Target, ribosome-binding factor A from Erysipelotrichales: MVLKKEKMNNIIQRELSTILQTEVKDPSIGFCTITGVDTTADLSISKIYVSFLNKNTKKSMEALERSKGFIRSLLAKRLTIRKCPELHFVLDTSLEYGNKIDNIIEELNEKGES

Starting binder, a 121-residue nanobody: QVQLQESGGGVVGPGGSLRLACAFSGRVSDIIFTAWFRQTPGEERDFVAAIPRLSPQTSYGDFVEGRFTITRDNAKNTVNLQMNFLKPEDTADYYCAALTFRDNKPPKFYWGQGTQVTVSS

Structure prediction before any mutation:
């Protein structure tokens, strides 16, 4: 179960990244990055953590939400599974680009907390 | 992991042009997008330009004002920044960066060491 969920998270993250780069044409979304995926154990819901290069992210999130149905339909075709998870987009402000203090905190954690 | 190496910096007069290059090695297929940032002494890094690995959709910082163009050369694993109509305020260290997937961790930026651009009359 845990390994199956982790494999699904990695697949979804990479497939959604490809879909966003190659299939979604709405310029209002801007430069969107999938920073993580957390799928429920029964594979029914996936939280999709997203980050944007631009500072004002509210417009980008609204545009992403309007495209959710289209995005999910493309994901379903790529996954070739009987039931595609519902997608819940969540804004992630912790990504390292443009935020120096978050990078420092992550680097300290990666060196190992003592 | 990816390694990045910038080149092409130098000294030019106002109105001049330079072409910066960034070469990638390592796990290049994990790159999500590449970007250029710049930093002047005593200031934080400013976003200059970005291009995704799988899309021609580019993004630029406001101060670019159409003067710079980011392009990707898939055959050479490089990204270039063509800088035209350079102004003294473009003087900075220019850094290439790649946002890259990591196994079981959030994506992380990998950075080059920088290349200096100086615009002086």
């Amino acid at each position: 179960m845990v390994l199956k969920k982790e494999k699904m998270n990695n697949i979804i993250q990479r497939e959604l990244s490809t879909i966003l780069q190659t299939e979604v044409k709405d310029p209002s979304i801007g430069f969107c990055t999938i920073t993580g995926v957390d799928t429920t154990a029964d594979l029914s819901i996936s939280k999709i953590y997203v980050s944007f290069l631009n500072k004002n992210t509210k417009k980008s999130m609204e545009a992403l939400e309007r495209s959710k149905g289209f995005i999910r339909s493309l994901l379903a075709k790529r996954l070739t599974i009987r039931k595609c998870p519902e997608l819940h987009f969540v804004l992630d402000t912790s990504l390292e680009y443009g935020n120096k203090i978050d990078n420092i905190i992550e680097e300290l954690n990666e060196k190992g907390e003592s | 992991q990816v390694q990045l190496q910038e080149s092409g910096g130098g000294v030019v007069g106002p109105g001049g042009s330079l072409r910066l290059a960034c070469a990638f090695s390592g796990r290049v297929s994990d790159i999500i997008f590449t970007a250029w940032f710049r930093q002047t002494p005593g200031e934080e890094r400013d976003f200059v330009a970005a291009i995704p690995r799988l899309s021609p959709q580019t993004s630029y910082g406001d101060f670019v004002e159409g003067r710079f163009t980011i392009t990707r050369d898939n055959a050479k694993n490089t990204v270039n920044l063509q800088m035209n109509f350079l102004k003294p305020e473009d003087t900075a260290d220019y850094y290439c960066a790649a946002l890259t997937f990591r196994d079981n961790k959030p994506p992380k930026f990998y950075w080059g060491q920088g290349t200096q651009v100086t615009v002086s009359s």

The site spans a target helix carrying N10, R14 and Q21, the loop and strand from G30 to T35, and loops around L53 and Y97. Residues are numbered sequentially along each chain, not by an antibody scheme. All structures and shifts in binding are computed, and none has been checked by measurement. Each mutant is built on and compared with the working design, the best so far.

The predicted verdict on S55->Q in the binder is much worse binding. In CDR2, S55 lies against target Q21 and hydrogen-bonds to its backbone, whereas the mutant has no reliable docked structure. Glutamine may be too long for this spot.

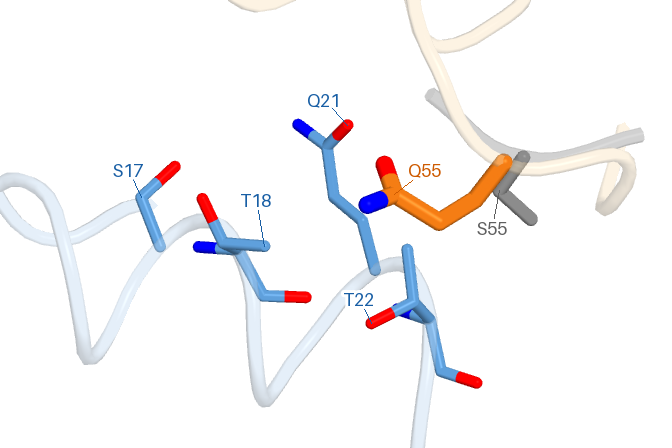
S55->Q overlaid on the earlier pose near target Q21 and T22, with the old side chain gray, the new one orange and target residues blue. Each close-up shows one of several predicted models, with close polar atoms joined by dashes; the text follows the consensus of the predictions, so the two can differ.

With I51->A and R102->N in place, modelled binding is far weaker. I51 in CDR2 only grazes target F31, while R102 in CDR3 forms salt bridges with target E106 and E110. Asparagine lacks the charge for these, but the complex is too uncertain to blame either change individually.

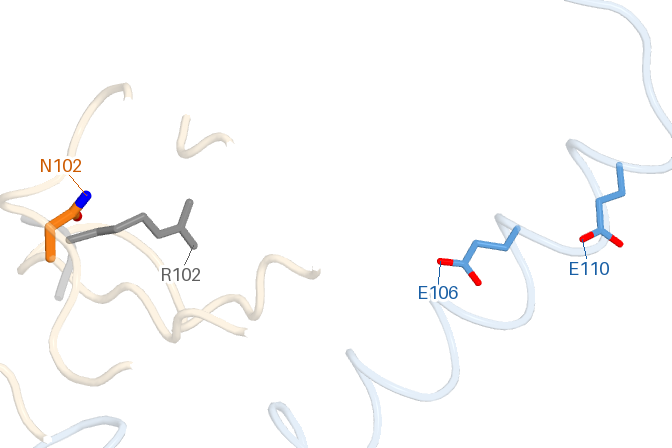
R102->N with target E106 and E110.

Incorporating P52->N is expected to reduce affinity sharply. The CDR2 proline rests against target Q21 and F31, and no convincing pose emerges with asparagine. This short polar side chain may replace the ring's packing poorly.

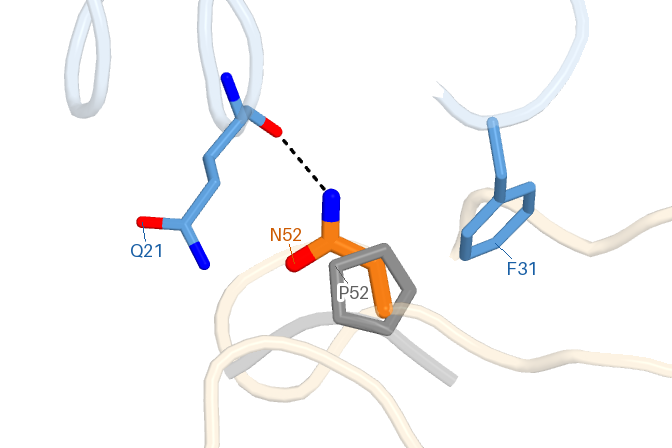
P52->N with target Q21 and F31.

For F33->V with P52->S, the computed verdict is much worse binding. Both original residues, F33 from CDR1, lie against target F31. Smaller side chains could leave that ring poorly covered, although the mutant cannot be placed dependably and the two effects are not separated.

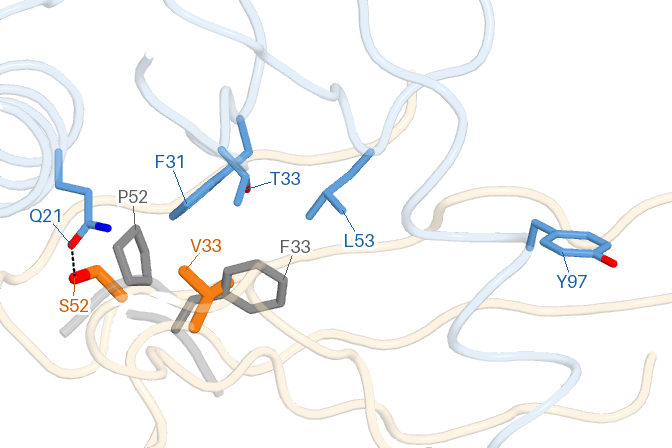
F33->V and P52->S near target Q21, F31 and T33.

With P106->R in place, predicted binding is stronger. The CDR3 proline scarcely reaches target T35, whereas arginine hydrogen-bonds to target S94, suggesting that a long donor suits this polar patch. Elsewhere, binder L54 and D103 gain packing on target T22 and N10, respectively, while binder L99 leaves target T33. This mutant becomes the working design.

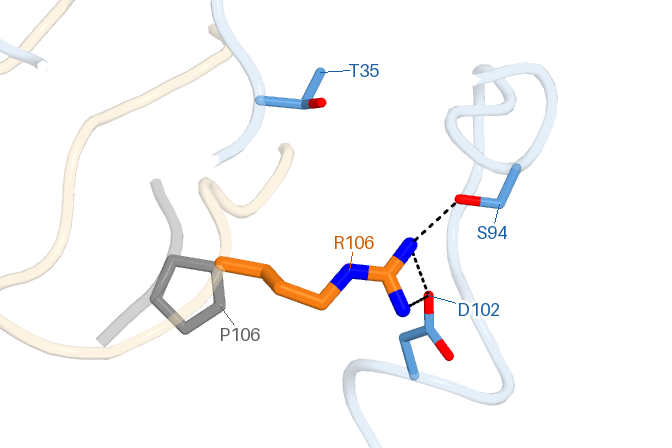
P106->R with target T35, S94 and D102.

Incorporating N104->S is predicted to lower affinity greatly. In CDR3, N104 hydrogen-bonds to target N10 through both backbone and side chain. The mutant yields no trustworthy complex, perhaps because serine cannot reproduce the amide's reach and bonding geometry.

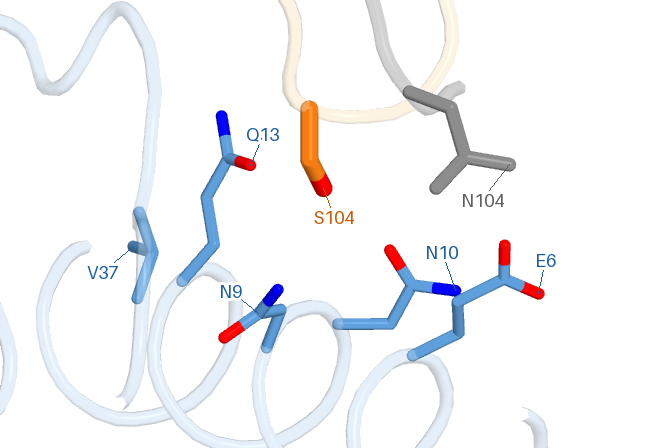
N104->S near target N10 and Q13.

The modelled verdict on L54->E is a large loss of binding. This CDR2 leucine packs against target T18, Q21 and T22 and makes a backbone hydrogen bond to Q21. Glutamate merely brushes Q21 and T22, and the pose shifts. Binder L99 and F101 exchange some packing partners, and binder D30 loses its salt bridge to target R14. This uncharged stretch of helix appears to suit a nonpolar group better than a carboxylate.

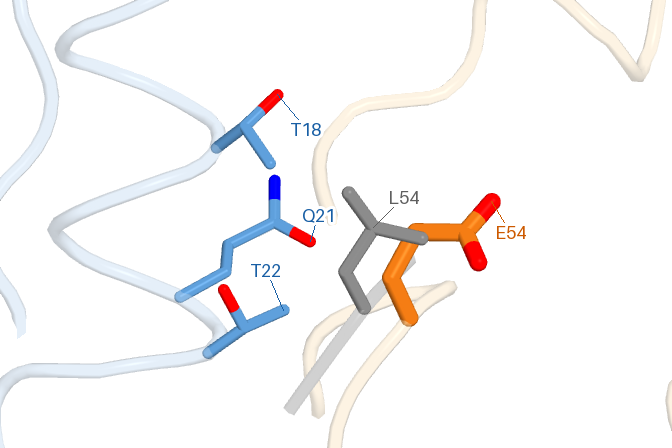
L54->E with target T18, Q21 and T22.

With N104->R and K108->F in place, computed binding is far weaker. The changes replace the amide bonded to target N10 and a CDR3 lysine lying against target N103, and no credible pose results. Loss of N104 could suffice, as the serine mutant suggests, but K108->F may also contribute.

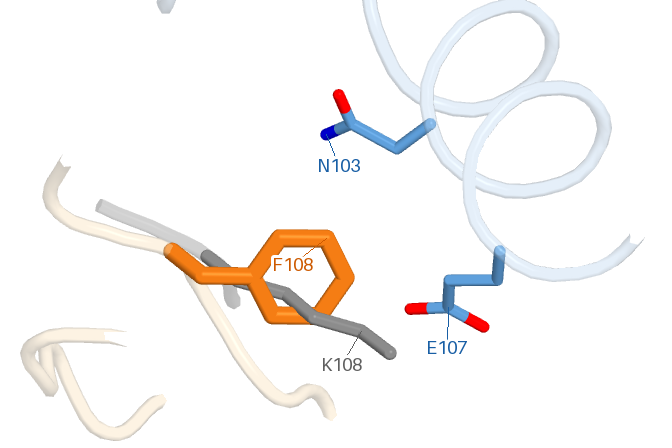
K108->F with target N103 and E107.

Incorporating I32->L is expected to raise affinity. Both versions of this CDR1 residue pack on target T33 and hydrogen-bond through the backbone to target Q21, so the local contacts do not explain the gain. Leucine may instead let neighbouring loops settle differently. Binder R53 gains a backbone hydrogen bond to target Q21, binder Q57 meets target G30, and binder F101 trades target S17 for N10. The change is carried forward.

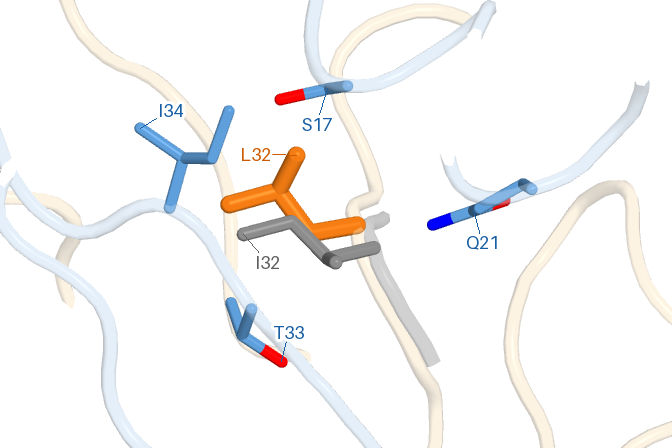
I32->L with target S17, Q21, T33 and I34.

The predicted verdict on I51->R is much poorer binding, with no dependable pose. The isoleucine's marginal contact with target F31 hardly accounts for this. I51 may point into the nanobody and support CDR2, a role that a charged side chain would fill badly.

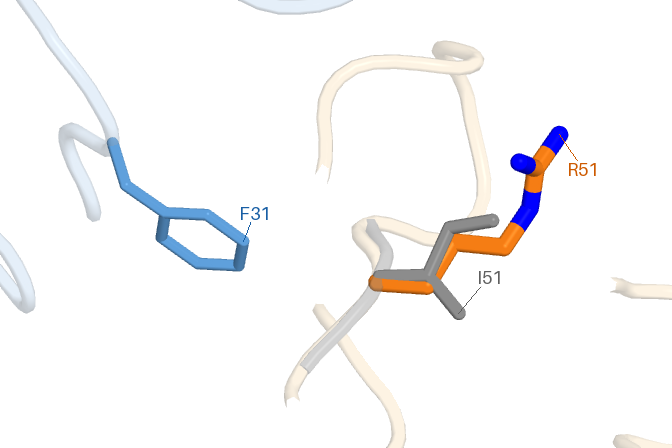
I51->R overlaid on the earlier pose beside target F31.

With P52->Q and S59->Y in place, modelled binding is stronger. Glutamine keeps the proline's packing on target Q21 and F31 and adds hydrogen bonds to Q21 and the backbone of target C32, possibly through reach that asparagine and serine lack. Also in CDR2, tyrosine gives up the serine's hydrogen bond to the backbone of target L53 but spreads its packing from target F31 to L53 and N54. Binder L54 gains contact with target T18, while binder Q57 loses its packing on target G30. Neither change is tested alone, and both enter the working design.

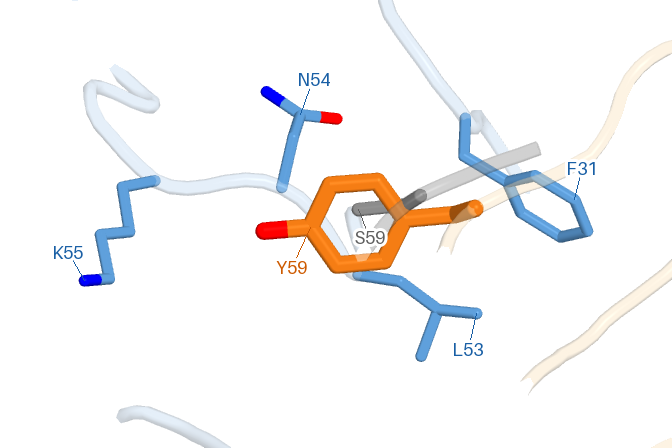
S59->Y with target F31, L53, N54 and K55.

Incorporating A50->N and R106->N is predicted to cut affinity steeply. In the working design, A50 of CDR2 sits against target F31, and R106 makes a salt bridge with target D92 besides its hydrogen bond to S94. Crowding at F31 and loss of the charge are both plausible causes, and the unresolved pose cannot distinguish them.

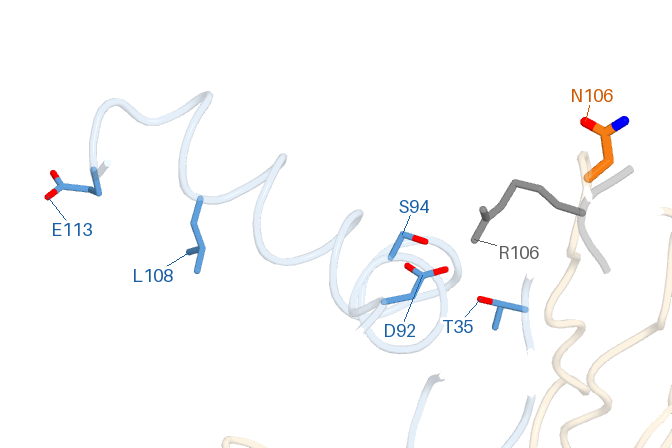
R106->N near target T35, D92 and S94.

The computed verdict on S55->G is roughly steady binding. The serine now only packs on target Q21. Glycine scarcely touches that residue, and binder L54 also loses its packing there. Together with the glutamine result, this suggests that small size matters more here than the hydroxyl. S55 is retained.

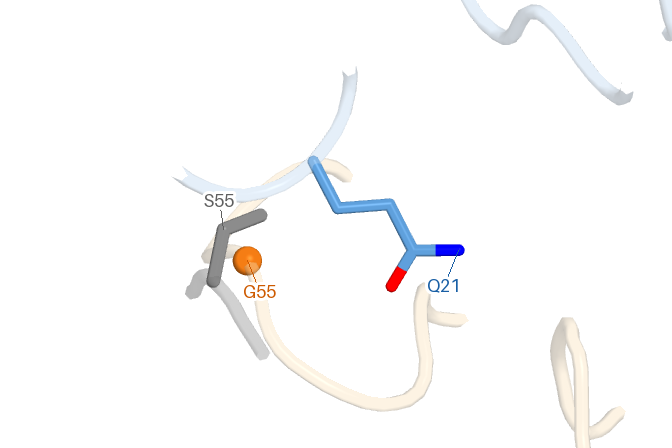
S55->G with target Q21.

With D103->E in place, predicted binding is about the same. Either acid in CDR3 packs on target N10 and forms a salt bridge with target R14, whose flexible side chain probably accommodates both lengths. Binder S55 loses its packing on target Q21, and the change is not adopted.

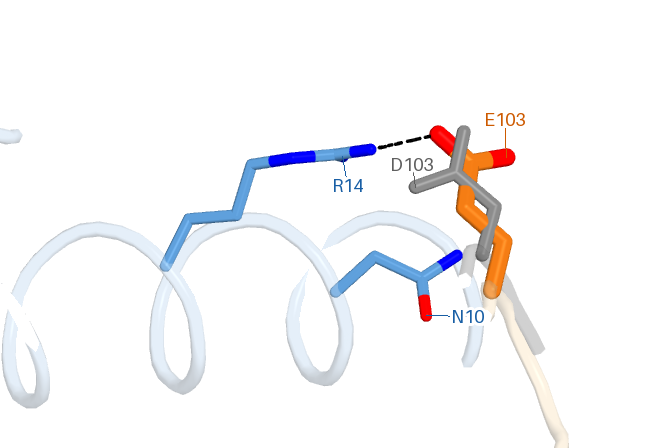
D103->E with target N10 and R14.

Incorporating R53->N is expected to leave affinity largely unaltered. Although the pose shifts, this CDR2 position keeps its hydrogen bond to target Q21. That bond comes from the backbone, which may explain the tolerance. The working design keeps R53.

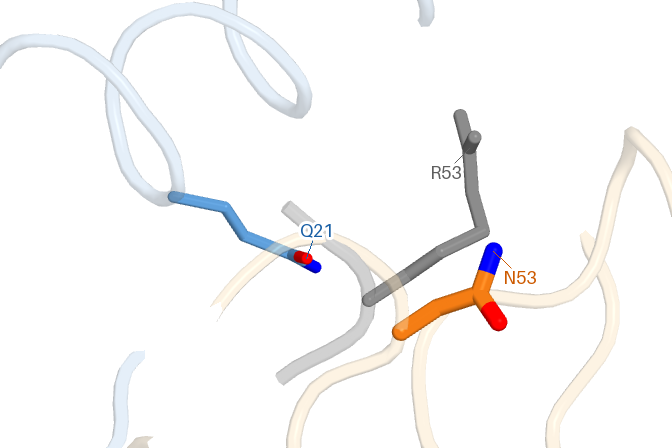
R53->N with target Q21.

The modelled verdict on I51->Y with P107->H is far weaker binding. I51 lightly touches target F31, P107 in CDR3 packs on target T35, and the mutant has no well-defined pose. Tyrosine may disturb the support for CDR2, or histidine may alter the shape of CDR3, but neither effect is isolated.

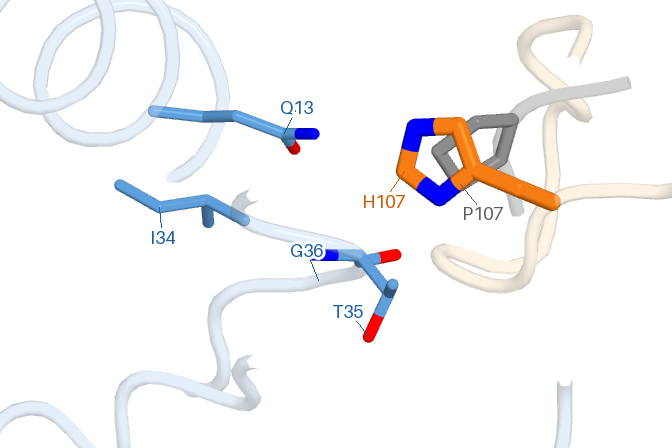
P107->H near target Q13, I34, T35 and G36.

The best design carries I32->L, P52->Q, S59->Y and P106->R. It is predicted to bind far better than the starting nanobody, with a confidently modelled interface.

Final binder: QVQLQESGGGVVGPGGSLRLACAFSGRVSDILFTAWFRQTPGEERDFVAAIQRLSPQTYYGDFVEGRFTITRDNAKNTVNLQMNFLKPEDTADYYCAALTFRDNKRPKFYWGQGTQVTVSS

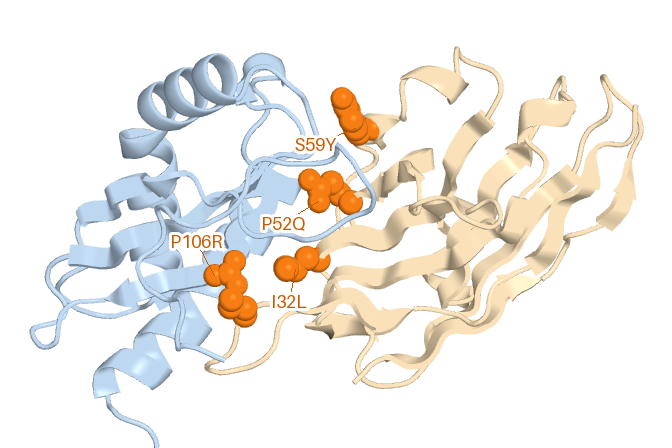
The final complex, with the target pale blue, the binder pale orange and side chains that differ from the start as orange spheres.

The predictions favor a binder that surrounds target F31 and supplies hydrogen bonds to nearby Q21. In the binder, this means aromatic F33 and Y59, small A50, and a glutamine at 52 that both packs and bonds, with Q52 and Y59 supported only as a pair. Leucine suits binder positions 32 and 54. Along the target helix, the models favor an amide at binder 104 facing N10 and acids at binder 30 and 103 facing R14, while arginine at binder 106 suits target D92 and S94. Position 53 tolerates asparagine, 55 glycine and 103 either acid. The predictions argue against a longer side chain at 55, a carboxylate at 54, short polar residues at 52, and replacing N104 or I51, even though I51 hardly meets the target.